# Interface edits in a minibinder against a helix-turn-helix regulator

A tryptophan on a late helix of the target, a helix-turn-helix transcriptional regulator from Gammaproteobacteria, marked one side of the modelled binding site. The first helix of an 80-residue minibinder lay against it.

Target sequence: MDIKKVTGDLVRQKRVAKEWTQEKLSSEAGINNRFLQKIEAGHRMPSLLTLFKIATAFGVAPDKLVAPIWKEWQKEPEIQPNS

Starting binder: SGELFQFIIKLVGSDKFLENVKEDIKDTKEELKKEKNPEIRKELREELADHEDNLEVVEIIRRKLGGSIGEEKEEEEEEQ

Structure prediction before any mutation:
């Protein structure tokens, strides 16, 4: 299991659900758009501060943003890459 | 809430997460070495700063969690 891909997928899903562009999210969160693109692609892990900025931009508590990430990460022994 | 606490303590404090942060620093530095466009270089420096801040936080968390074995800090206030 790849924590960067889990994190990126969840950020992207939430952004798409709000019908925001990446530019809108990066502007609201105060992070550069190129970094957000890498985060969503699963190529870079955002810092705790950046995750909190993203949560604030979405208008959600930080624990609501990170809970799915933590939940998926806990499944690492049970994630079946080739079953 | 408990989920943020669990995220910080068990995910961010893990060896695997530390490895990921170090990889991101390495990869971002390599991109910066190859990039010549000043605007993109500025963005890469901002990204690198984020990763380096993340490393610092990760190391602080790990020290707090790992410091339960034989390490204590005492504050001394003496006025003369």
């Amino acid at each position: 299991m790849d924590i960067k891909k889990v994190t990126g997928d969840l950020v992207r899903q939430k952004r798409v659900a709000k019908e925001w562009t990446q530019e809108k999210l990066s502007s609201e969160a105060g992070i550069n758009n190129r970094f957000l693109q890498k985060i969503e692609a699963g190529h870079r892990m955002p810092s705790l501060l950046t995750l909190f900025k993203i949560a604030t931009a979405f208008g959600v508590a930080p624990d609501k943003l990170v809970a799915p990430i933590w939940k998926e990460w806990q499944k690492e022994p049970e994630i079946q890459p080739n079953s | 809430s408990g989920e943020l606490f669990q995220f910080i303590i068990k995910l961010v404090g893990s060896d695997k997460f530390l490895e990921n942060v170090k990889e991101d620093i390495k990869d971002t530095k390599e991109e910066l070495k190859k990039e010549k466009n000043p605007e993109i270089r500025k963005e890469l420096r901002e990204e690198l700063a984020d990763h380096e801040d993340n490393l610092e936080v990760v190391e602080i968390i790990r020290r707090k969690l790992g410091g339960s074995i034989g390490e204590e800090k005492e504050e001394e206030e003496e006025e003369q």

All structures and binding effects described here were computed, not measured, and may be mistaken. Each step was applied to the running best, initially the starting binder, and its edits were carried forward only where stated. Edits always refer to the binder.

## Helix 2 and its neighbours

Step 1 made K16P in helix 2, where Lys16 had formed a salt bridge with target Glu76. The variant ranked about level with the running best. Proline made no lasting target contact, suggesting that the bridge contributed little.

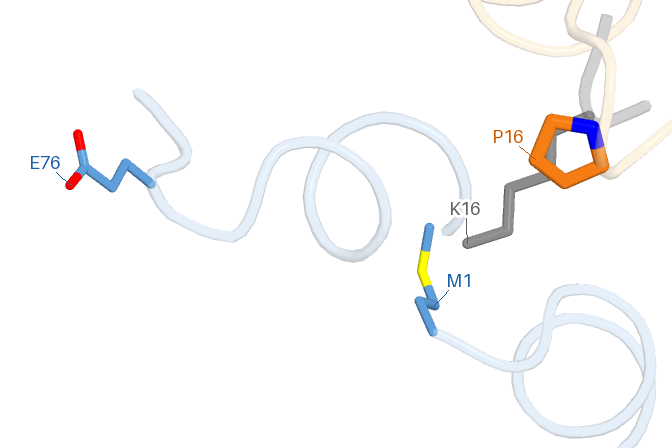
K16P beside target Met1 and Glu76, with the old side chain gray, the new one orange and target residues blue. Each close-up shows one of several predicted models, with close polar atoms joined by dashes; the text goes by what most predictions agree on, which may be fewer bonds.

Step 2 combined F17R, L44I, D50Y and V57L. Phe17 had rested on target Met45, while Asp50 had contacted target Phe35 and hydrogen-bonded to Ser47 and Thr50. Leu44 and Val57 had only grazed target Lys38 and Leu48, respectively. The calculation strongly disfavored the combination. No reliable pose emerged, so the cause remained open, although a charge introduced beside the methionine was one plausible liability.

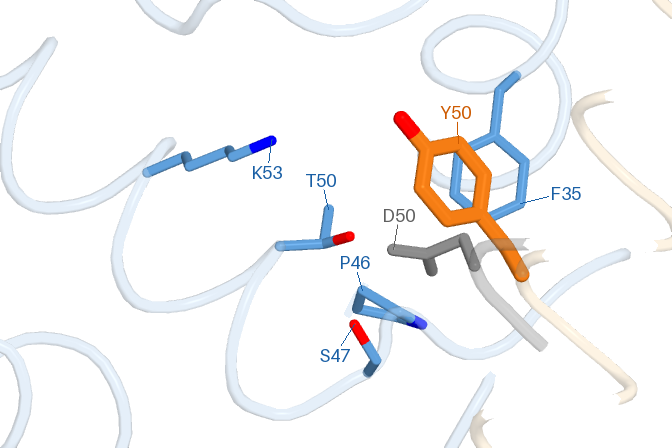
D50Y with target Phe35, Ser47 and Thr50.

In step 3, E19K reversed the charge of a helix 2 residue with no persistent target contact. The ranking was essentially unchanged. Lysine also found no partner, as expected for a position outside the interface.

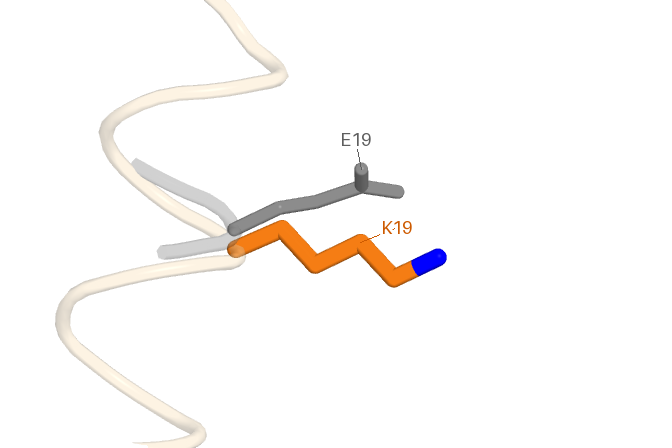
E19K, with no target residue near enough to be drawn.

Step 4 paired K16V with D24N. Lys16 had bridged to target Glu76, and Asp24 had engaged the target through a salt bridge to Lys4, packing against Arg44 and a hydrogen bond to the Met45 backbone. The pair ranked far lower. Val16 made no stable contact, and Asn24 kept Arg44 and Met45 but lost the Lys4 bridge. That loss may have mattered in this background, as may valine's poor fit to helices; the edits were not separated.

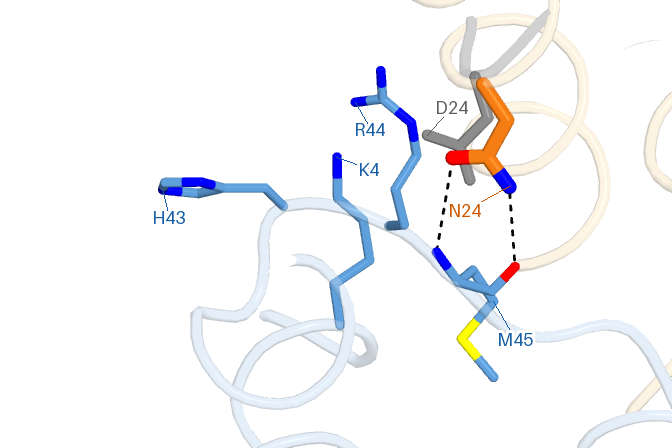
D24N among target Lys4, Arg44 and Met45.

## Helix 3 and accompanying positions

Step 5 introduced F7N, D24W, D50N and N54Q. Phe7 in helix 1 had nestled among target Leu48, Leu51, Val66 and Ile69. Asp24 had met target Lys4, Arg44 and Met45, Asp50 target Phe35, Ser47 and Thr50, and Asn54 target Ser47. The variant was greatly inferior by the score and could not be placed with confidence. A polar amide in the hydrophobic patch and a bulky ring at position 24 were both possible causes.

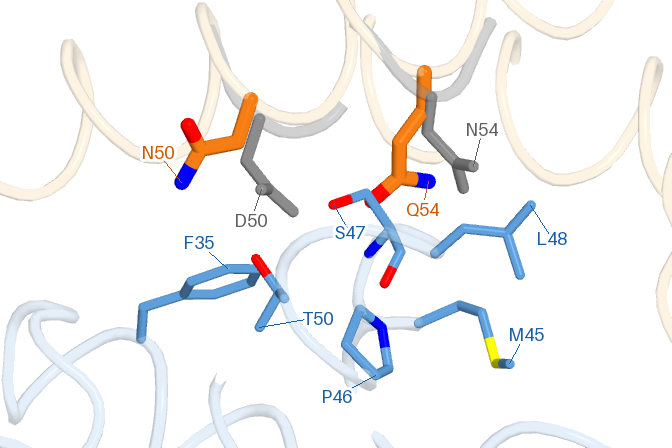
D50N and N54Q overlaid on the earlier pose, near target Phe35, Ser47 and Thr50.

Step 6 made S14L and E47D. Ser14, in a loop, had touched target Trp73, while Glu47 in helix 3 had lain against target Phe35 and Arg44 and formed salt bridges with Lys38 and Arg44. This design ranked far below the running best. Its pose was uncertain. Aspartate may have been too short to reach the basic residues, but the loop edit could also have contributed.

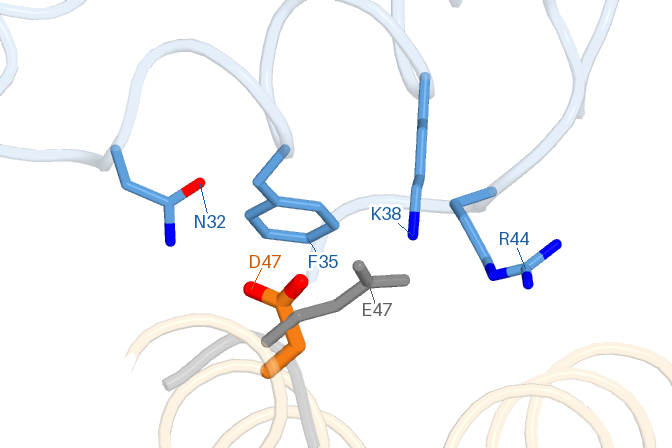
E47D superimposed on the earlier pose, with target Phe35, Lys38 and Arg44.

E43M and E46S followed in step 7, both in helix 3. Each glutamate had hydrogen-bonded with target Asn32, and Glu43 had also formed a salt bridge with target Arg34. The calculation disfavored the pair. Met43 packed against Asn32 and Arg34, Ser46 scarcely reached Asn32, and binder Glu47 lost its hold on target Arg44. Nonpolar packing apparently did not make up for the polar interactions removed.

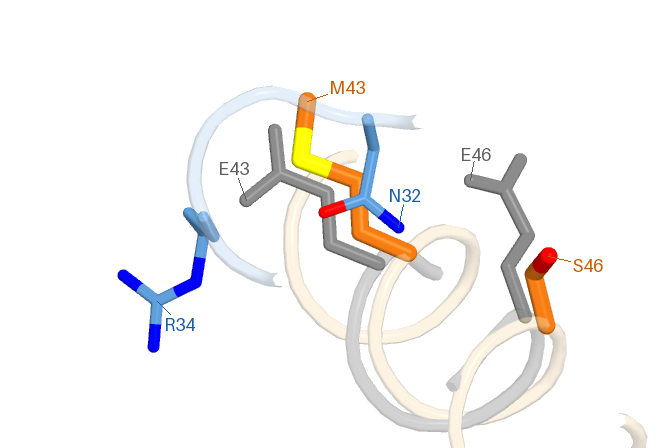
E43M and E46S opposite target Asn32 and Arg34.

## The hydrophobic surface around target Trp70 and Met45

Step 8 comprised L11F, N20A, K33R and I40L. Leu11 in helix 1 had contacted target Ile3, Trp70 and Trp73. Asn20 had touched target Lys4 and Ile40 target Arg34, whereas Lys33 had no regular partner. The variant ranked higher and became the running best. Phe11 kept the leucine's contacts and also reached target Met45 and Ile69, while the other edited positions gained none. Fuller occupation of this hydrophobic hollow was a likely explanation, although L11F was not tested alone.

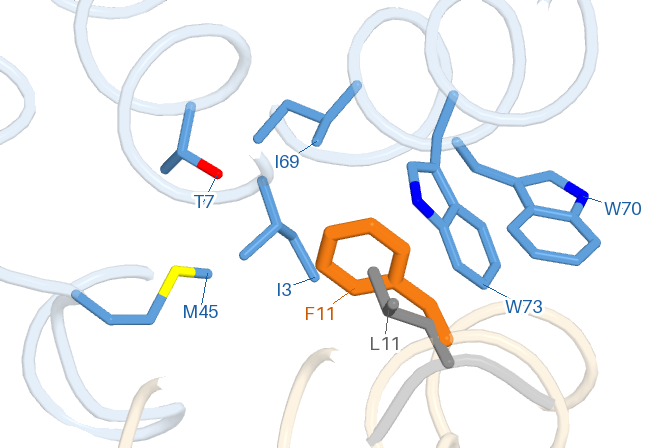
L11F amid target Ile3, Met45, Ile69, Trp70 and Trp73.

Step 9 tested F11R, replacing the ring that lay against target Ile3, Met45, Ile69, Trp70 and Trp73. It was heavily disfavored by the calculation. Arginine retained only the tryptophans, the pose shifted, and binder Phe7 parted from target Leu51 and Val66. The hollow appeared poorly suited to a charged group.

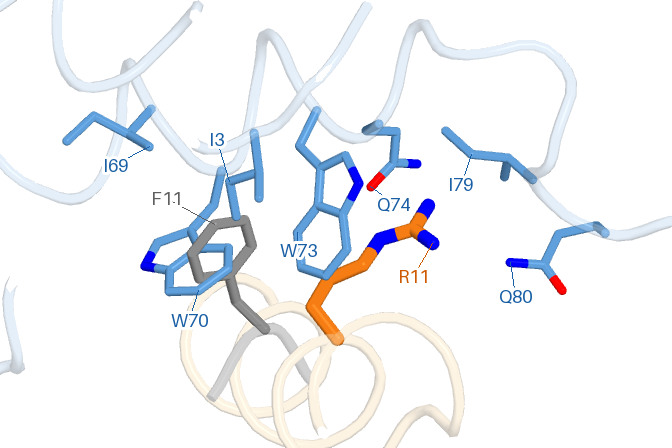
F11R with target Ile3, Ile69, Trp70 and Trp73.

Step 10 joined F7H with F11W. In the running best, Phe7 had touched target Leu48, Leu51 and Val66, and Phe11 had filled the adjacent hollow. The result ranked much lower. Trp11 preserved the phenylalanine's contacts and added target Val66, but His7 met only target Trp70. The polar histidine's withdrawal from the aliphatic patch was the more evident defect, though crowding by tryptophan could not be excluded.

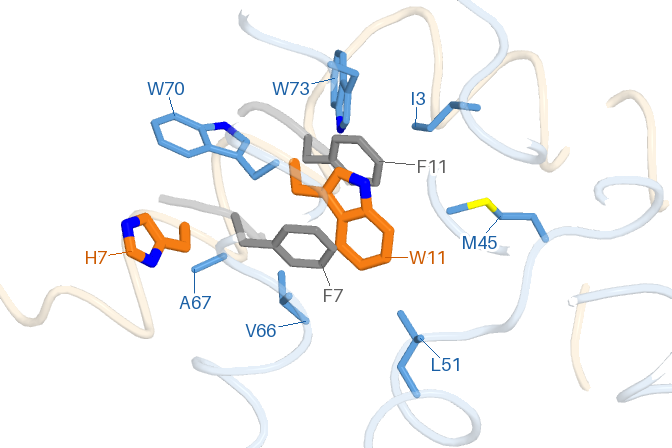
F7H and F11W near target Met45, Leu51, Val66, Trp70 and Trp73.

Step 11 made K10E and F17Y. Lys10 in helix 1 had leaned on target Trp70, and Phe17 in helix 2 on target Ile3 and Met45. The calculation favored this pair, and both edits were carried forward. Those contacts survived, and Tyr17 added a hydrogen bond to the backbone of target Pro46. Gaining a polar anchor while keeping the ring probably helped, but a contribution from Glu10 remained possible.

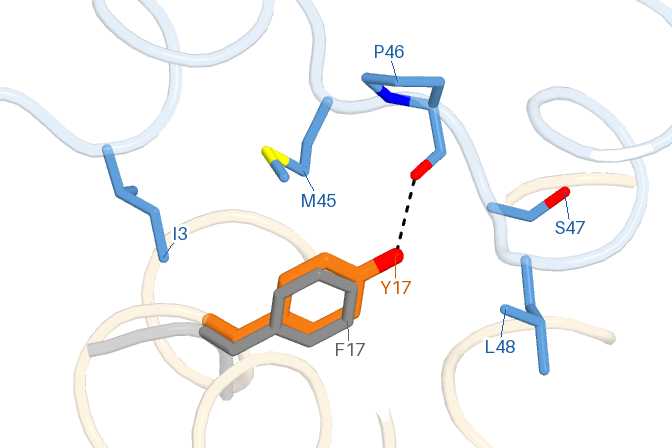
F17Y beside target Ile3, Met45 and Pro46.

## Target Phe35 and the basic residues

In step 12, E23M replaced a helix 2 glutamate that by then formed a salt bridge with target Lys4. The score hardly distinguished the two designs. Methionine only brushed Lys4, so the bridge seemed dispensable, perhaps because binder Asp24 also paired with that lysine.

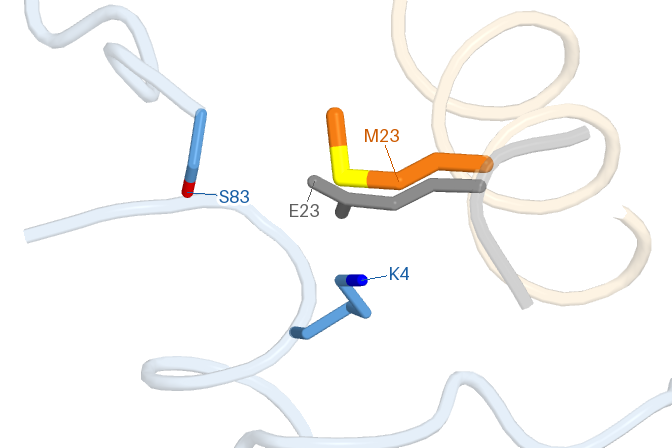
E23M with target Lys4 and Ser83.

Step 13 was D50I in helix 3. Despite its hydrogen bonds in the starting model, Asp50 had no consistent target contact in the running best. The variant was superior by the score and became the new running best. Ile50 packed against target Phe35, and the gain probably came from exchanging an unpartnered charge for a hydrophobic surface beside the ring.

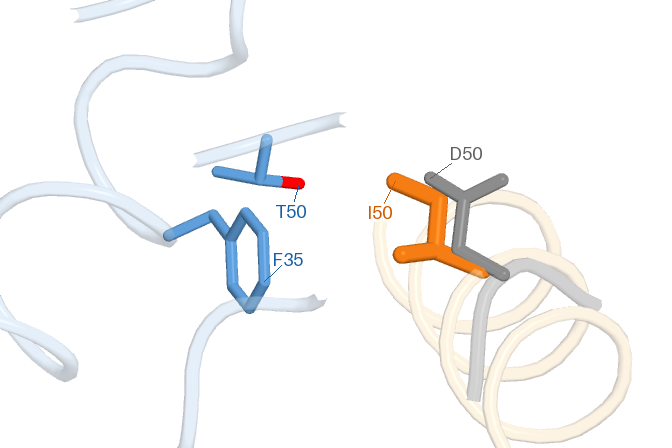
D50I next to target Phe35 and Thr50.

Step 14 brought together F11V, D27E, E31K and E43A. Phe11 had contacted target Ile3, Met45, Ile69 and Trp73, and Asp27 had skimmed target Arg44. Glu31 in helix 2 had bridged to target Lys38 and Arg44, and Glu43 had engaged target Asn32 and Arg34. The set ranked far lower. Val11 reached only target Trp70 and Trp73, Ala43 lost contact, and Lys31 sat near the positive charges of Lys38 and Arg44. Lost contacts and repulsion presumably outweighed a new bridge from Glu27 to Arg44.

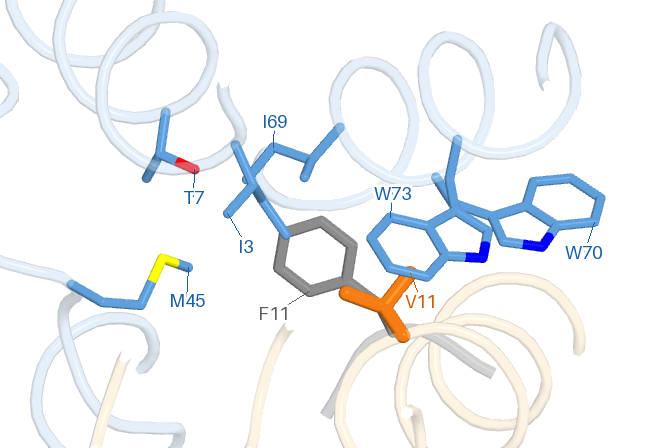
F11V among target Ile3, Met45, Ile69, Trp70 and Trp73.

Step 15 tested E47Y alone, at the glutamate that had rested on target Phe35 and paired with Lys38 and Arg44. By the score, it was markedly inferior. Tyrosine packed against Phe35 and Arg44 without the salt bridges, and the binder shifted, drawing its Phe7 away from target Leu51 and Ile69. Negative charge therefore seemed more valuable here than aromatic packing.

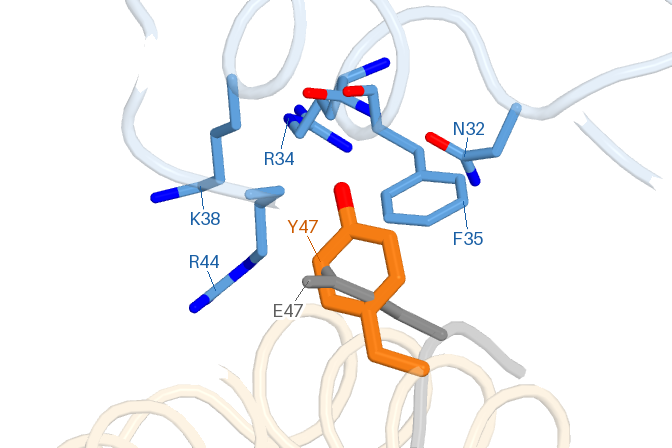
E47Y facing target Phe35, Lys38 and Arg44.

## Contacts across the binder's helices

Step 16 combined F7M and D24Y. Phe7 had lain among target Leu48, Leu51, Val66, Ile69 and Trp70, and Asp24 had engaged target Lys4, Arg44 and the Met45 backbone. The pair was strongly disfavored by the calculation. With no dependable pose, contacts could not explain the result. Methionine may have filled the patch less well, or tyrosine may have been too large for position 24.

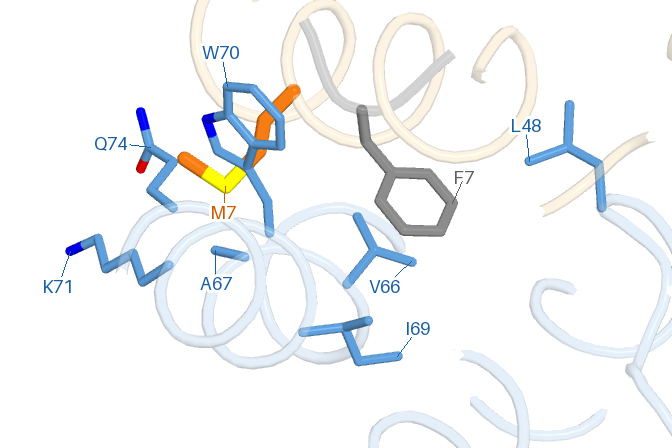
F7M laid onto the earlier pose, with target Leu48, Val66, Ile69 and Trp70.

Step 17 made I8M, E23A, L40F and E47V. Ile8 had touched target Leu48, Glu23 target Lys4, and Leu40 target Arg34, while Glu47 had held target Phe35, Lys38 and Arg44. The design fell far down the ranking. Met8 and Phe40 made only glancing contacts, Ala23 had no steady partner, and Val47 kept Phe35 alone. Losing the salt bridges at position 47 was a likely contributor, in line with step 15.

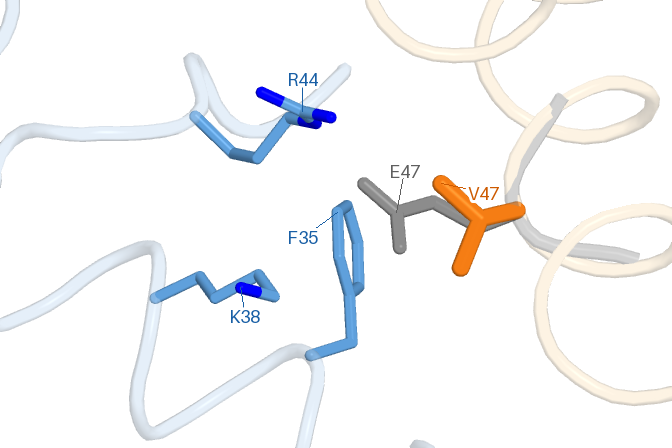
E47V with target Phe35, Lys38 and Arg44.

Step 18 paired A20L with D24N in helix 2. Ala20 had sat against target Lys4 and Met45, and Asp24 had bridged to Lys4 while contacting Arg44 and the Met45 backbone. The calculation showed no clear preference. Leu20 kept the alanine's partners, and Asn24 again gave up only the salt bridge. The contrast with step 4 implied that this charge was not always needed; binder Glu23 or the larger Leu20 may have compensated, or K16V may have caused the earlier drop.

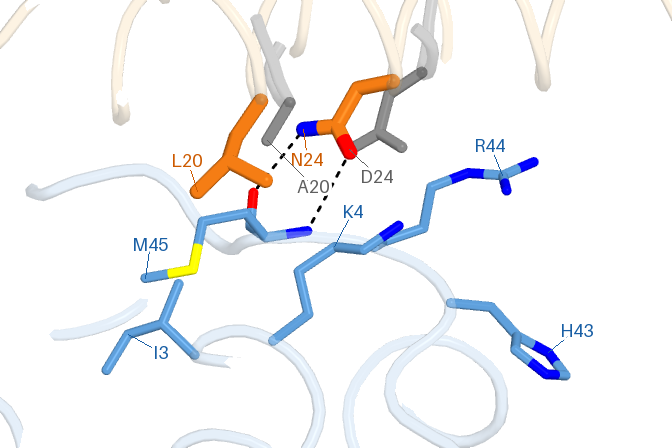
A20L and D24N beside target Lys4, Arg44 and Met45.

## The assembled interface

The best design overall came from step 13 and ranked far higher than the start, with a confidently predicted interface. It carried K10E, L11F, F17Y, N20A, K33R, I40L and D50I.

Final binder: SGELFQFIIEFVGSDKYLEAVKEDIKDTKEELRKEKNPELRKELREELAIHEDNLEVVEIIRRKLGGSIGEEKEEEEEEQ

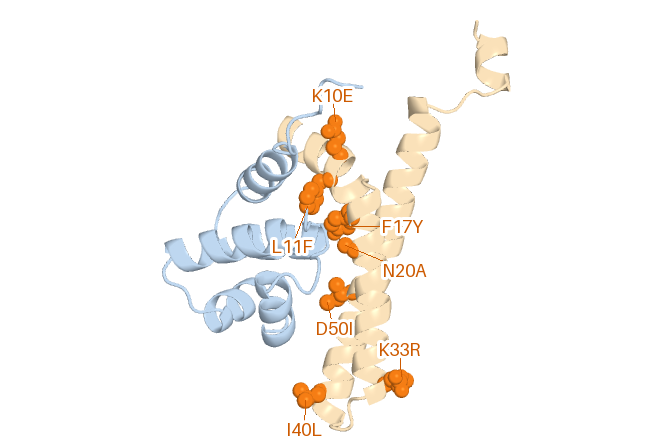
The final complex, with the target pale blue, the binder pale orange and side chains differing from the start as orange spheres.

The predictions favored a hydrophobic anchor on helix 1, with binder Phe7 against target Leu48, Leu51 and Val66, and binder Phe11 among target Ile3, Met45, Ile69 and Trp73. They also favored isoleucine at position 50 beside target Phe35 and, together with Glu10, a tyrosine at 17 able to reach the target backbone.

Opposite target Arg34, Lys38 and Arg44, the preferred designs kept glutamates at binder positions 31, 43 and 47, with the clearest evidence at 47. Position 24 suited a small hydrogen-bonding residue, either aspartate or, in one background, asparagine. Positions 16, 19 and 23 each tolerated a single edit.

The predictions argued against arginine at 11 and tyrosine at 47. Less certainly, because the edits came in groups, they also argued against losing the phenylalanine at 7, shortening the side chain at 11 or 47, placing a large ring at 24, and setting a positive charge at 31 opposite the target's basic residues.